Biochemist: A loop phenylalanine, flanked by leucine and lysine, stands out at this site on a Salmonella enterica I membrane protein. The binder is a nanobody, numbered sequentially along its chain.

The target, possibly a single domain, is: MRLIFQVMTFLNFGVSGNQRDKLRAGIYLLGVEDATEKKLWCGYDLFKTLTLNEIVYVSLKNKTNEELNSRAAELIINKLIEYPCNI

The starting nanobody is: QVQLQESGGGLVQAGGSLRLSCAASGSNIGHSAAGWYRQAPGKQREFVAISANDRTNYAGSVKGRFTISRDNAKNTVYLQMNSLEPEDTAVYYCNVVINLEEYWGQGTQVTVSA

A model of the two together, with the target as the first chain:
Amino acid sequence: MRLIFQVMTFLNFGVSGNQRDKLRAGIYLLGVEDATEKKLWCGYDLFKTLTLNEIVYVSLKNKTNEELNSRAAELIINKLIEYPCNI
Amino acid sequence: QVQLQESGGGLVQAGGSLRLSCAASGSNIGHSAAGWYRQAPGKQREFVAISANDRTNYAGSVKGRFTISRDNAKNTVYLQMNSLEPEDTAVYYCNVVINLEEYWGQGTQVTVSA
Repeated sequence: MRLIFQVMTFLNFGVSGNQRDKLRAGIYLLGVEDATEKKLWCGYDLFKTLTLNEIVYVSLKNKTNEELNSRAAELIINKLIEYPCNI
Repeated sequence: QVQLQESGGGLVQAGGSLRLSCAASGSNIGHSAAGWYRQAPGKQREFVAISANDRTNYAGSVKGRFTISRDNAKNTVYLQMNSLEPEDTAVYYCNVVINLEEYWGQGTQVTVSA
């Protein structure tokens, strides 16, 4: 069985007292953002990094238990696509 | 404990304008992310507009018609809605993110008649 990086794990790492866990959550989030920005959503010009990360983090805190067990990248992307590439 | 109170909704004819207000209490919203969402009957809640760090973005369906602004002296966020269309009919919710917490207002009804 392949381990997915769950929403709940992402949230727990983001508030961990362990710096390695915080770094893992931050790198995971950056990877998803970098892979999708300017293709699915646009927001690097809208938000400073800390503001964007805060918005994403809190949006996932209020998910159902079923969603908390799903892939973090999926729910991160679902939030990010709210910010369209308006040219 | 932040509380958000929306006002300014109502009934308006197509082509008309409304200004929504979201007064925050319990903390200054400052440069925090503040925005508007809406939910029409039978639909999922959707993003409308956001303001953060003196920058703004809009859903494509409202860009050019709606303007988000804030008045930090009154700790209030506004949504100026112009050229309203029947499809803008929804409950509009204010949202603020402060200190890793998300706050929502109770919502204000906007109804646009043909």

Structural biologist: The structures and all effects on binding come from a model, with no assay behind them.

Biochemist: What happens with Ile98 to Arg and Leu100 to Met, in the binder's CDR3 loop?

Structural biologist: This mutant is predicted to bind more tightly and becomes the incumbent, the design that further edits build on. Met100 keeps leucine's backbone hydrogen bonds to target Glu54 and Lys61 and adds packing against Tyr57. Position 98 only grazes Glu54 either way. Methionine's flexible reach may help, though neither edit is isolated.

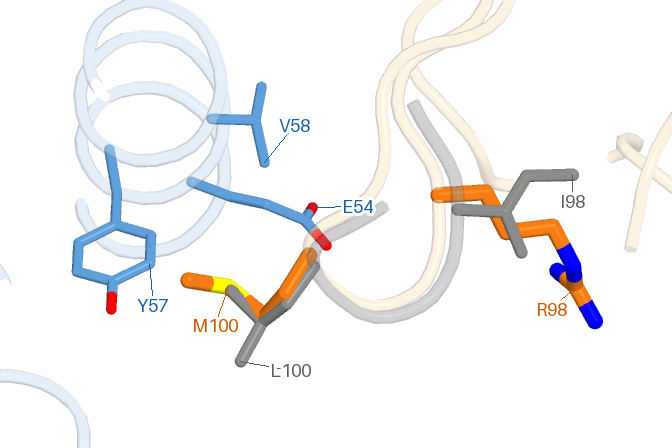
Leu100 to Met and Ile98 to Arg, old side chains gray and new orange, with target Glu54, Tyr57 and Val58 in blue. Throughout, dashed lines are the polar contacts of just the one model drawn; the description keeps to bonds found in a majority of the models.

Biochemist: And Asn99 to Asp, between those two?

Structural biologist: It is predicted to be harmless, but the incumbent stays. Both residues bond to target Glu54 through their backbone, which may explain why the added charge matters little.

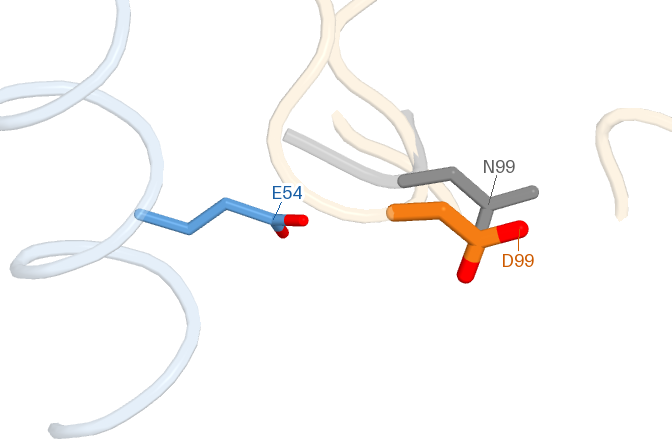
Asn99 to Asp beside target Glu54.

Biochemist: What about Thr56 to Ser in CDR2, with Arg98 to His and Glu102 to Val in CDR3?

Structural biologist: By the model, this mutant is far less likely to bind and is dropped. In the incumbent, Glu102 rests against target Val58, while the other two merely brush the target. The mutant cannot be placed reliably, so its contacts offer no explanation.

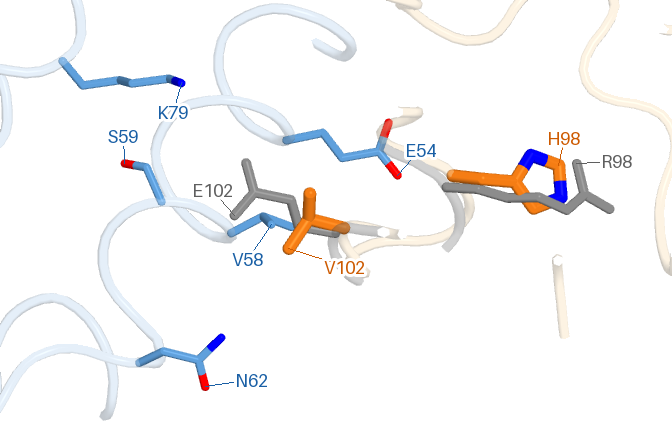
Glu102 to Val and Arg98 to His, with target Glu54 and Val58.

Biochemist: Ala33 to Pro in CDR1, Arg55 to Lys in CDR2, and Asn99 to Arg?

Structural biologist: The modelled interface improves, and all three join the incumbent. Pro33 keeps alanine's contact with target Ile55 and adds Thr51, so its ring may cover that helix better. Lys55 still lies against target Leu46 but here lacks arginine's hydrogen bond to the Asp45 backbone. Arg99 retains the backbone bond to target Glu54. The credit cannot be divided.

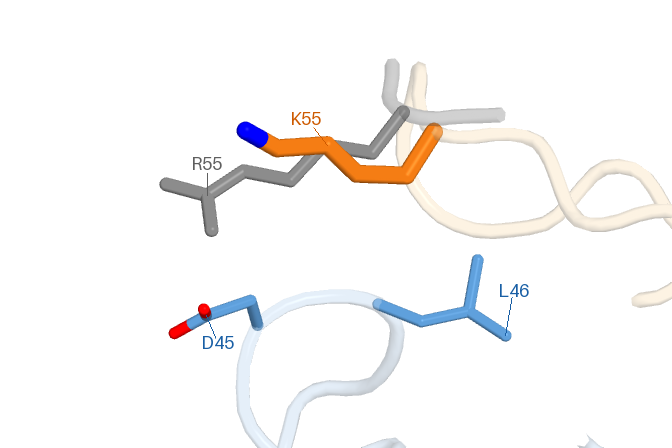
Arg55 to Lys beside target Asp45 and Leu46.

Biochemist: How does Asn57 to Val fare in CDR2?

Structural biologist: Predicted binding is about the same, so asparagine stays. Valine extends the contact from target Leu46 to Phe47 and Tyr83, but touching more hydrophobic residues brings no evident gain.

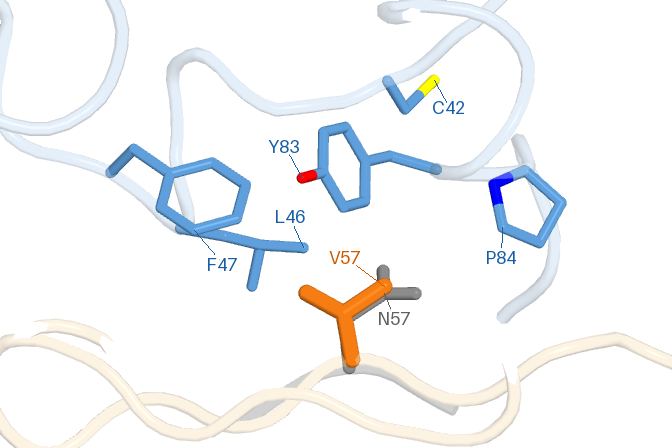
Asn57 to Val among target Leu46, Phe47 and Tyr83.

Biochemist: And Tyr58 to Asn in CDR2, with Met100 to Val?

Structural biologist: The mutant is predicted to bind more weakly and is set aside. Backbone bonds survive at both positions, and Val100 still meets target Tyr57, but its packing on Glu54 is gone. Smaller side chains may cover less surface, though either edit could be responsible.

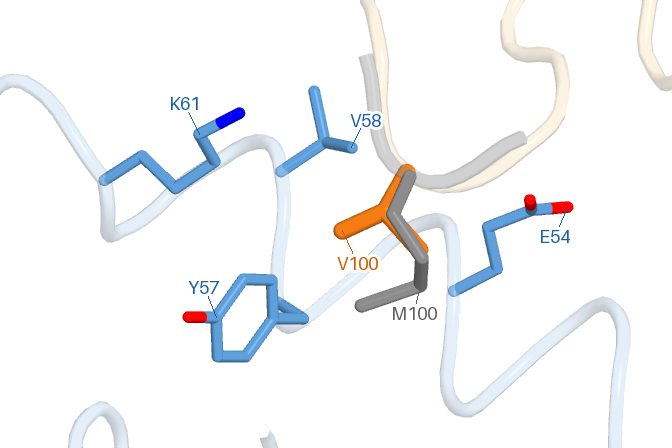
Met100 to Val, with target Glu54, Tyr57 and Lys61.

Biochemist: What of Asn57 to Asp and Ala59 to Leu, both in CDR2?

Structural biologist: The pair is predicted to be very harmful and is not kept. Asn57 had leaned on target Leu46, Ala59 had no lasting contact, and no dependable complex emerges for the mutant. A charge beside leucine could be costly, but so could bulk at 59.

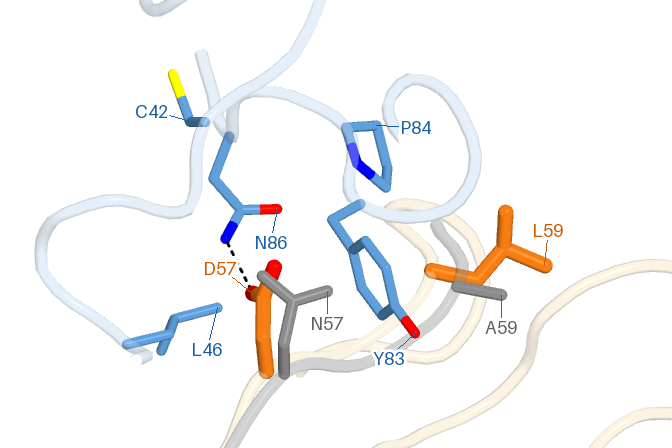
Asn57 to Asp and Ala59 to Leu, with target Leu46, Tyr83 and Asn86.

Biochemist: Ala52 to Asn, in the same loop?

Structural biologist: Tighter binding is predicted, making this the incumbent. Asn52 preserves alanine's packing against target Phe47 and adds a hydrogen bond to the Leu46 backbone. Loops often leave backbone groups available to a small amide, and this bond plausibly outweighs the lost contact between binder Asn53 and target Lys48.

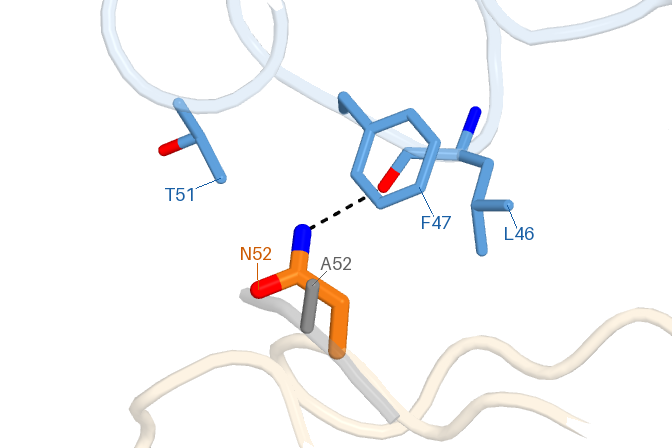
Ala52 to Asn beside target Leu46, Phe47 and Thr51.

Biochemist: What about Gly30 to Ser in CDR1, with Asp54 to Gly and Tyr58 to Trp in CDR2?

Structural biologist: The modelled interface improves, and the incumbent takes all three. Trp58 keeps the backbone bond to target Asn86 and now packs against it, as framework Lys63 stops doing so. Binder Asn57 trades packing on target Leu46 for a hydrogen bond to Asn86. The broad indole may suit this spot, although positions 30 and 54, with no persistent contacts, could contribute through loop shape.

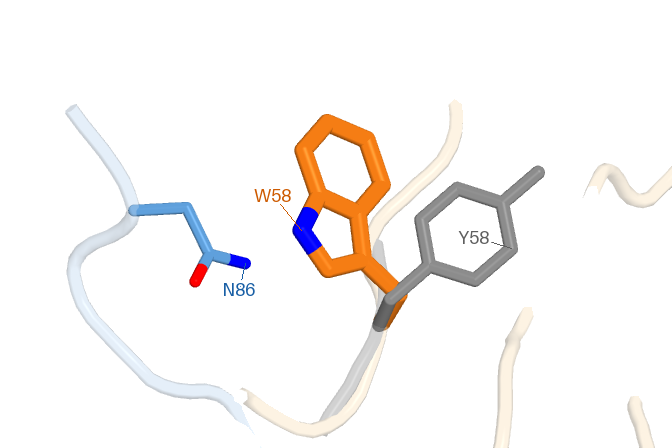
Tyr58 to Trp beside target Asn86.

Biochemist: And Val97 to Trp, in CDR3?

Structural biologist: This mutant is predicted to bind more weakly, so valine remains. Valine sits against target Glu54, Ile55 and Val58. Tryptophan exchanges Glu54 for Lys79, and binder Arg99 and Met100 lose their backbone bonds to Glu54. The large ring probably displaces CDR3 from the helix.

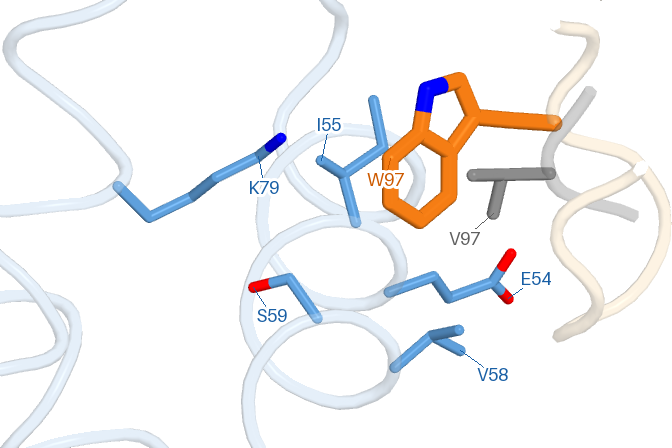
Val97 to Trp among target Glu54, Ile55, Val58 and Lys79.

Biochemist: Asn53 to Arg in CDR2, with Arg98 to Gln and Glu102 to Tyr?

Structural biologist: Binding is far less likely, by the model, and the incumbent stands. Asn53 and Arg98 had only skimmed the target, whereas Glu102 lay against its Val58. Without a trustworthy arrangement for the mutant, the cause stays open.

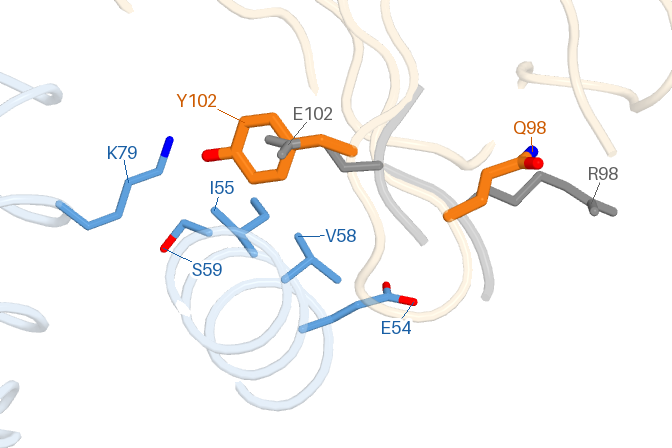
Glu102 to Tyr and Arg98 to Gln, overlaid on the incumbent's pose, with target Glu54 and Val58.

Biochemist: How about Thr56 to Tyr, Asn57 to Leu and Val97 to Ala?

Structural biologist: The modelled interface deteriorates sharply, and none is retained. Leu57 packs against target Leu46 and Tyr83 but gives up hydrogen bonds to Pro84 and Asn86. Ala97 scarcely reaches the helix, and binder Lys63 loses its bond to the target's Ile87 backbone. Position 56 remains marginal. Several losses may be adding up.

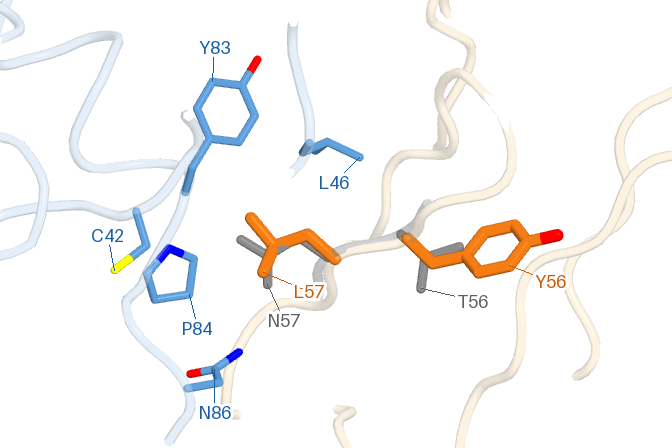
Asn57 to Leu and Thr56 to Tyr, with target Leu46, Tyr83, Pro84 and Asn86.

Biochemist: And Ile50 to Trp in CDR2, with Asn52 to Thr and Val97 to Phe?

Structural biologist: Together they are predicted to be very harmful and are discarded. Ile50 had packed against target Phe47 and Tyr83, Asn52 against Phe47, and Val97 against the helix. Two new aromatic rings might crowd these places, but the mutant's position is too uncertain to tell.

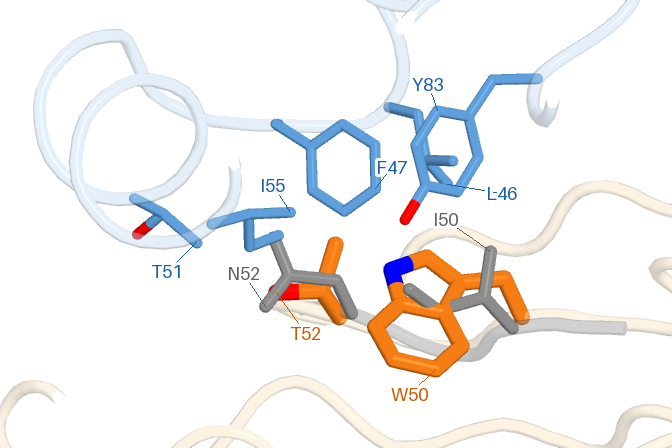
Ile50 to Trp and Asn52 to Thr, with target Leu46, Phe47 and Tyr83.

Biochemist: What do Ile50 to Leu, Asn53 to Asp and Asn57 to Ser do?

Structural biologist: Predicted binding hardly moves, leaving the incumbent in place. Leu50 keeps target Phe47 and swaps Tyr83 for Leu46, while position 53 still just brushes Lys48. Ser57 loses asparagine's hydrogen bonds but meets Leu46, and binder Lys55 gains packing on target Asp45. The exchanges may cancel.

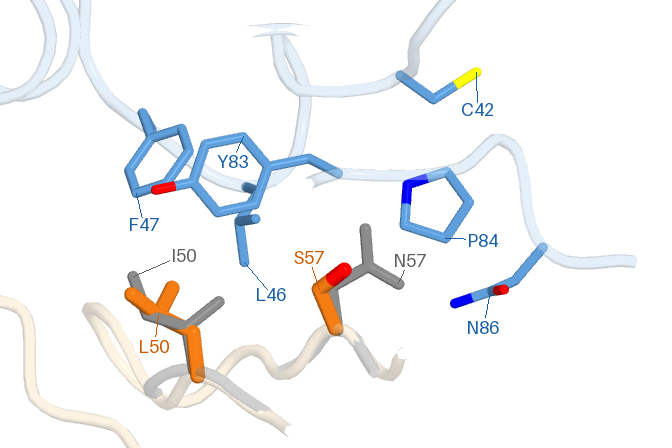
Asn57 to Ser and Ile50 to Leu, with target Leu46, Phe47, Tyr83 and Asn86.

Biochemist: Asn52 to Val, Lys55 to Arg and Trp58 to Tyr?

Structural biologist: Weaker binding is predicted, so the incumbent holds. Val52 packs on the target loop but cannot make asparagine's bond to the Leu46 backbone. Tyr58 only grazes target Asn86, and binder Asn57 and Lys63 lose their bonds to Asn86 and Ile87. Lysine and arginine both bond to target Asp45 here, which suggests the trouble lies with the other edits.

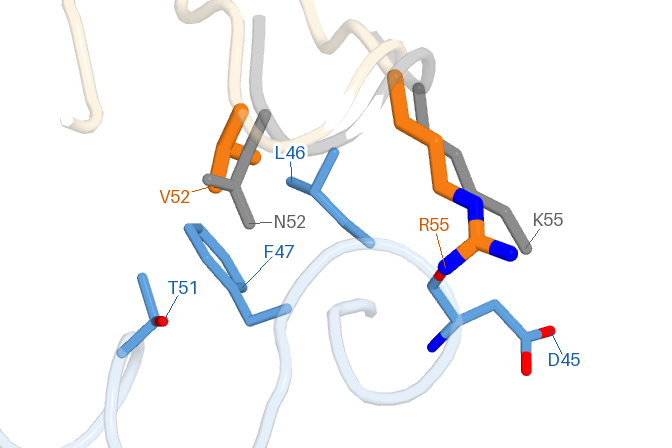
Asn52 to Val and Lys55 to Arg, with target Asp45, Leu46 and Phe47.

Biochemist: What about Thr56 to Met, with Glu101 to Asp and Glu102 to Met in CDR3?

Structural biologist: The modelled interface deteriorates greatly, and the mutant is dropped. Yet Asp101 keeps the salt bridge to target Lys61, Met102 touches Ser59 as well as Val58, and position 56 still skims Leu46. These contacts do not explain the decline.

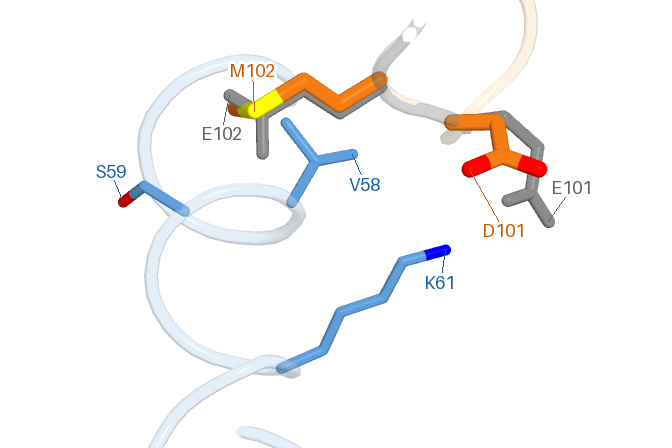
Glu101 to Asp and Glu102 to Met, with target Val58, Ser59 and Lys61.

Biochemist: And Arg98 to Asn with Arg99 to Gly?

Structural biologist: The pair is predicted to be harmless, though it is not adopted. Position 98 loses its faint contact, and positions 99 and 100 lose their backbone bonds to target Glu54. Those bonds seem dispensable here, so their loss alone may not explain the Trp97 result.

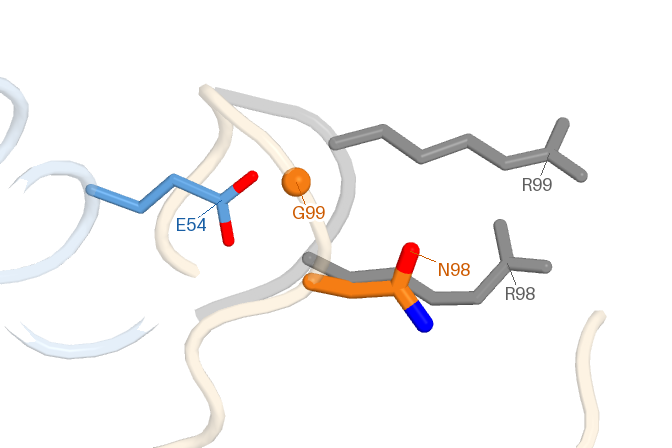
Arg99 to Gly and Arg98 to Asn beside target Glu54.

Biochemist: Which design comes out best overall?

Structural biologist: The incumbent carrying Ser30, Pro33, Asn52, Gly54, Lys55, Trp58, Arg98, Arg99 and Met100. By the model, it is far more likely to bind than the start, with moderate confidence in its interface.

Its sequence is: QVQLQESGGGLVQAGGSLRLSCAASGSNISHSPAGWYRQAPGKQREFVAISNNGKTNWAGSVKGRFTISRDNAKNTVYLQMNSLEPEDTAVYYCNVVRRMEEYWGQGTQVTVSA

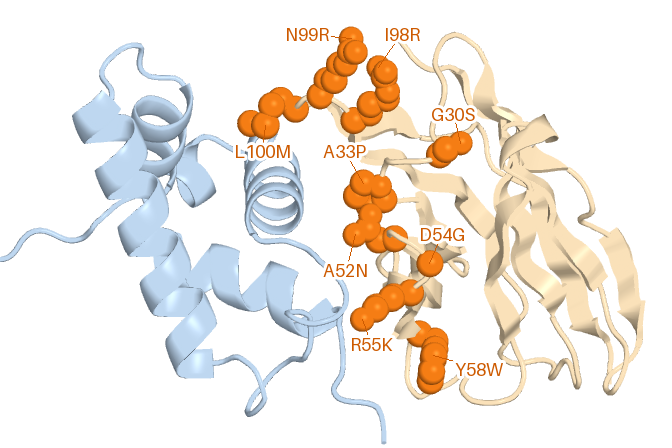
The final complex, target pale blue and binder pale orange, with side chains that differ from the start as orange spheres.

Biochemist: So what does this target want from a binder?

Structural biologist: Around target Leu46, Phe47 and Tyr83, the predictions favor an aliphatic residue at binder position 50 and a small amide at 52 that reaches the target backbone, the only gain traced to a single edit. Trp58 and Asn57 engage target Asn86, although 57 tolerates valine or serine in some settings. Framework Tyr37 bonds to target Lys79 and Glu82, while the binder's own Phe47 covers Glu82 and Tyr83.

Along the target helix from Thr51 to Lys61, they favor compact Pro33 and Val97, a long hydrophobic Met100, and an acid at 101 facing Lys61. Positions 98 and 99 are more permissive. Avoid tryptophan at 97, and be wary of other size changes there. Every mutant replacing Thr56 or Glu102 is also predicted to fare far worse, though always alongside other edits, so keeping both is a precaution.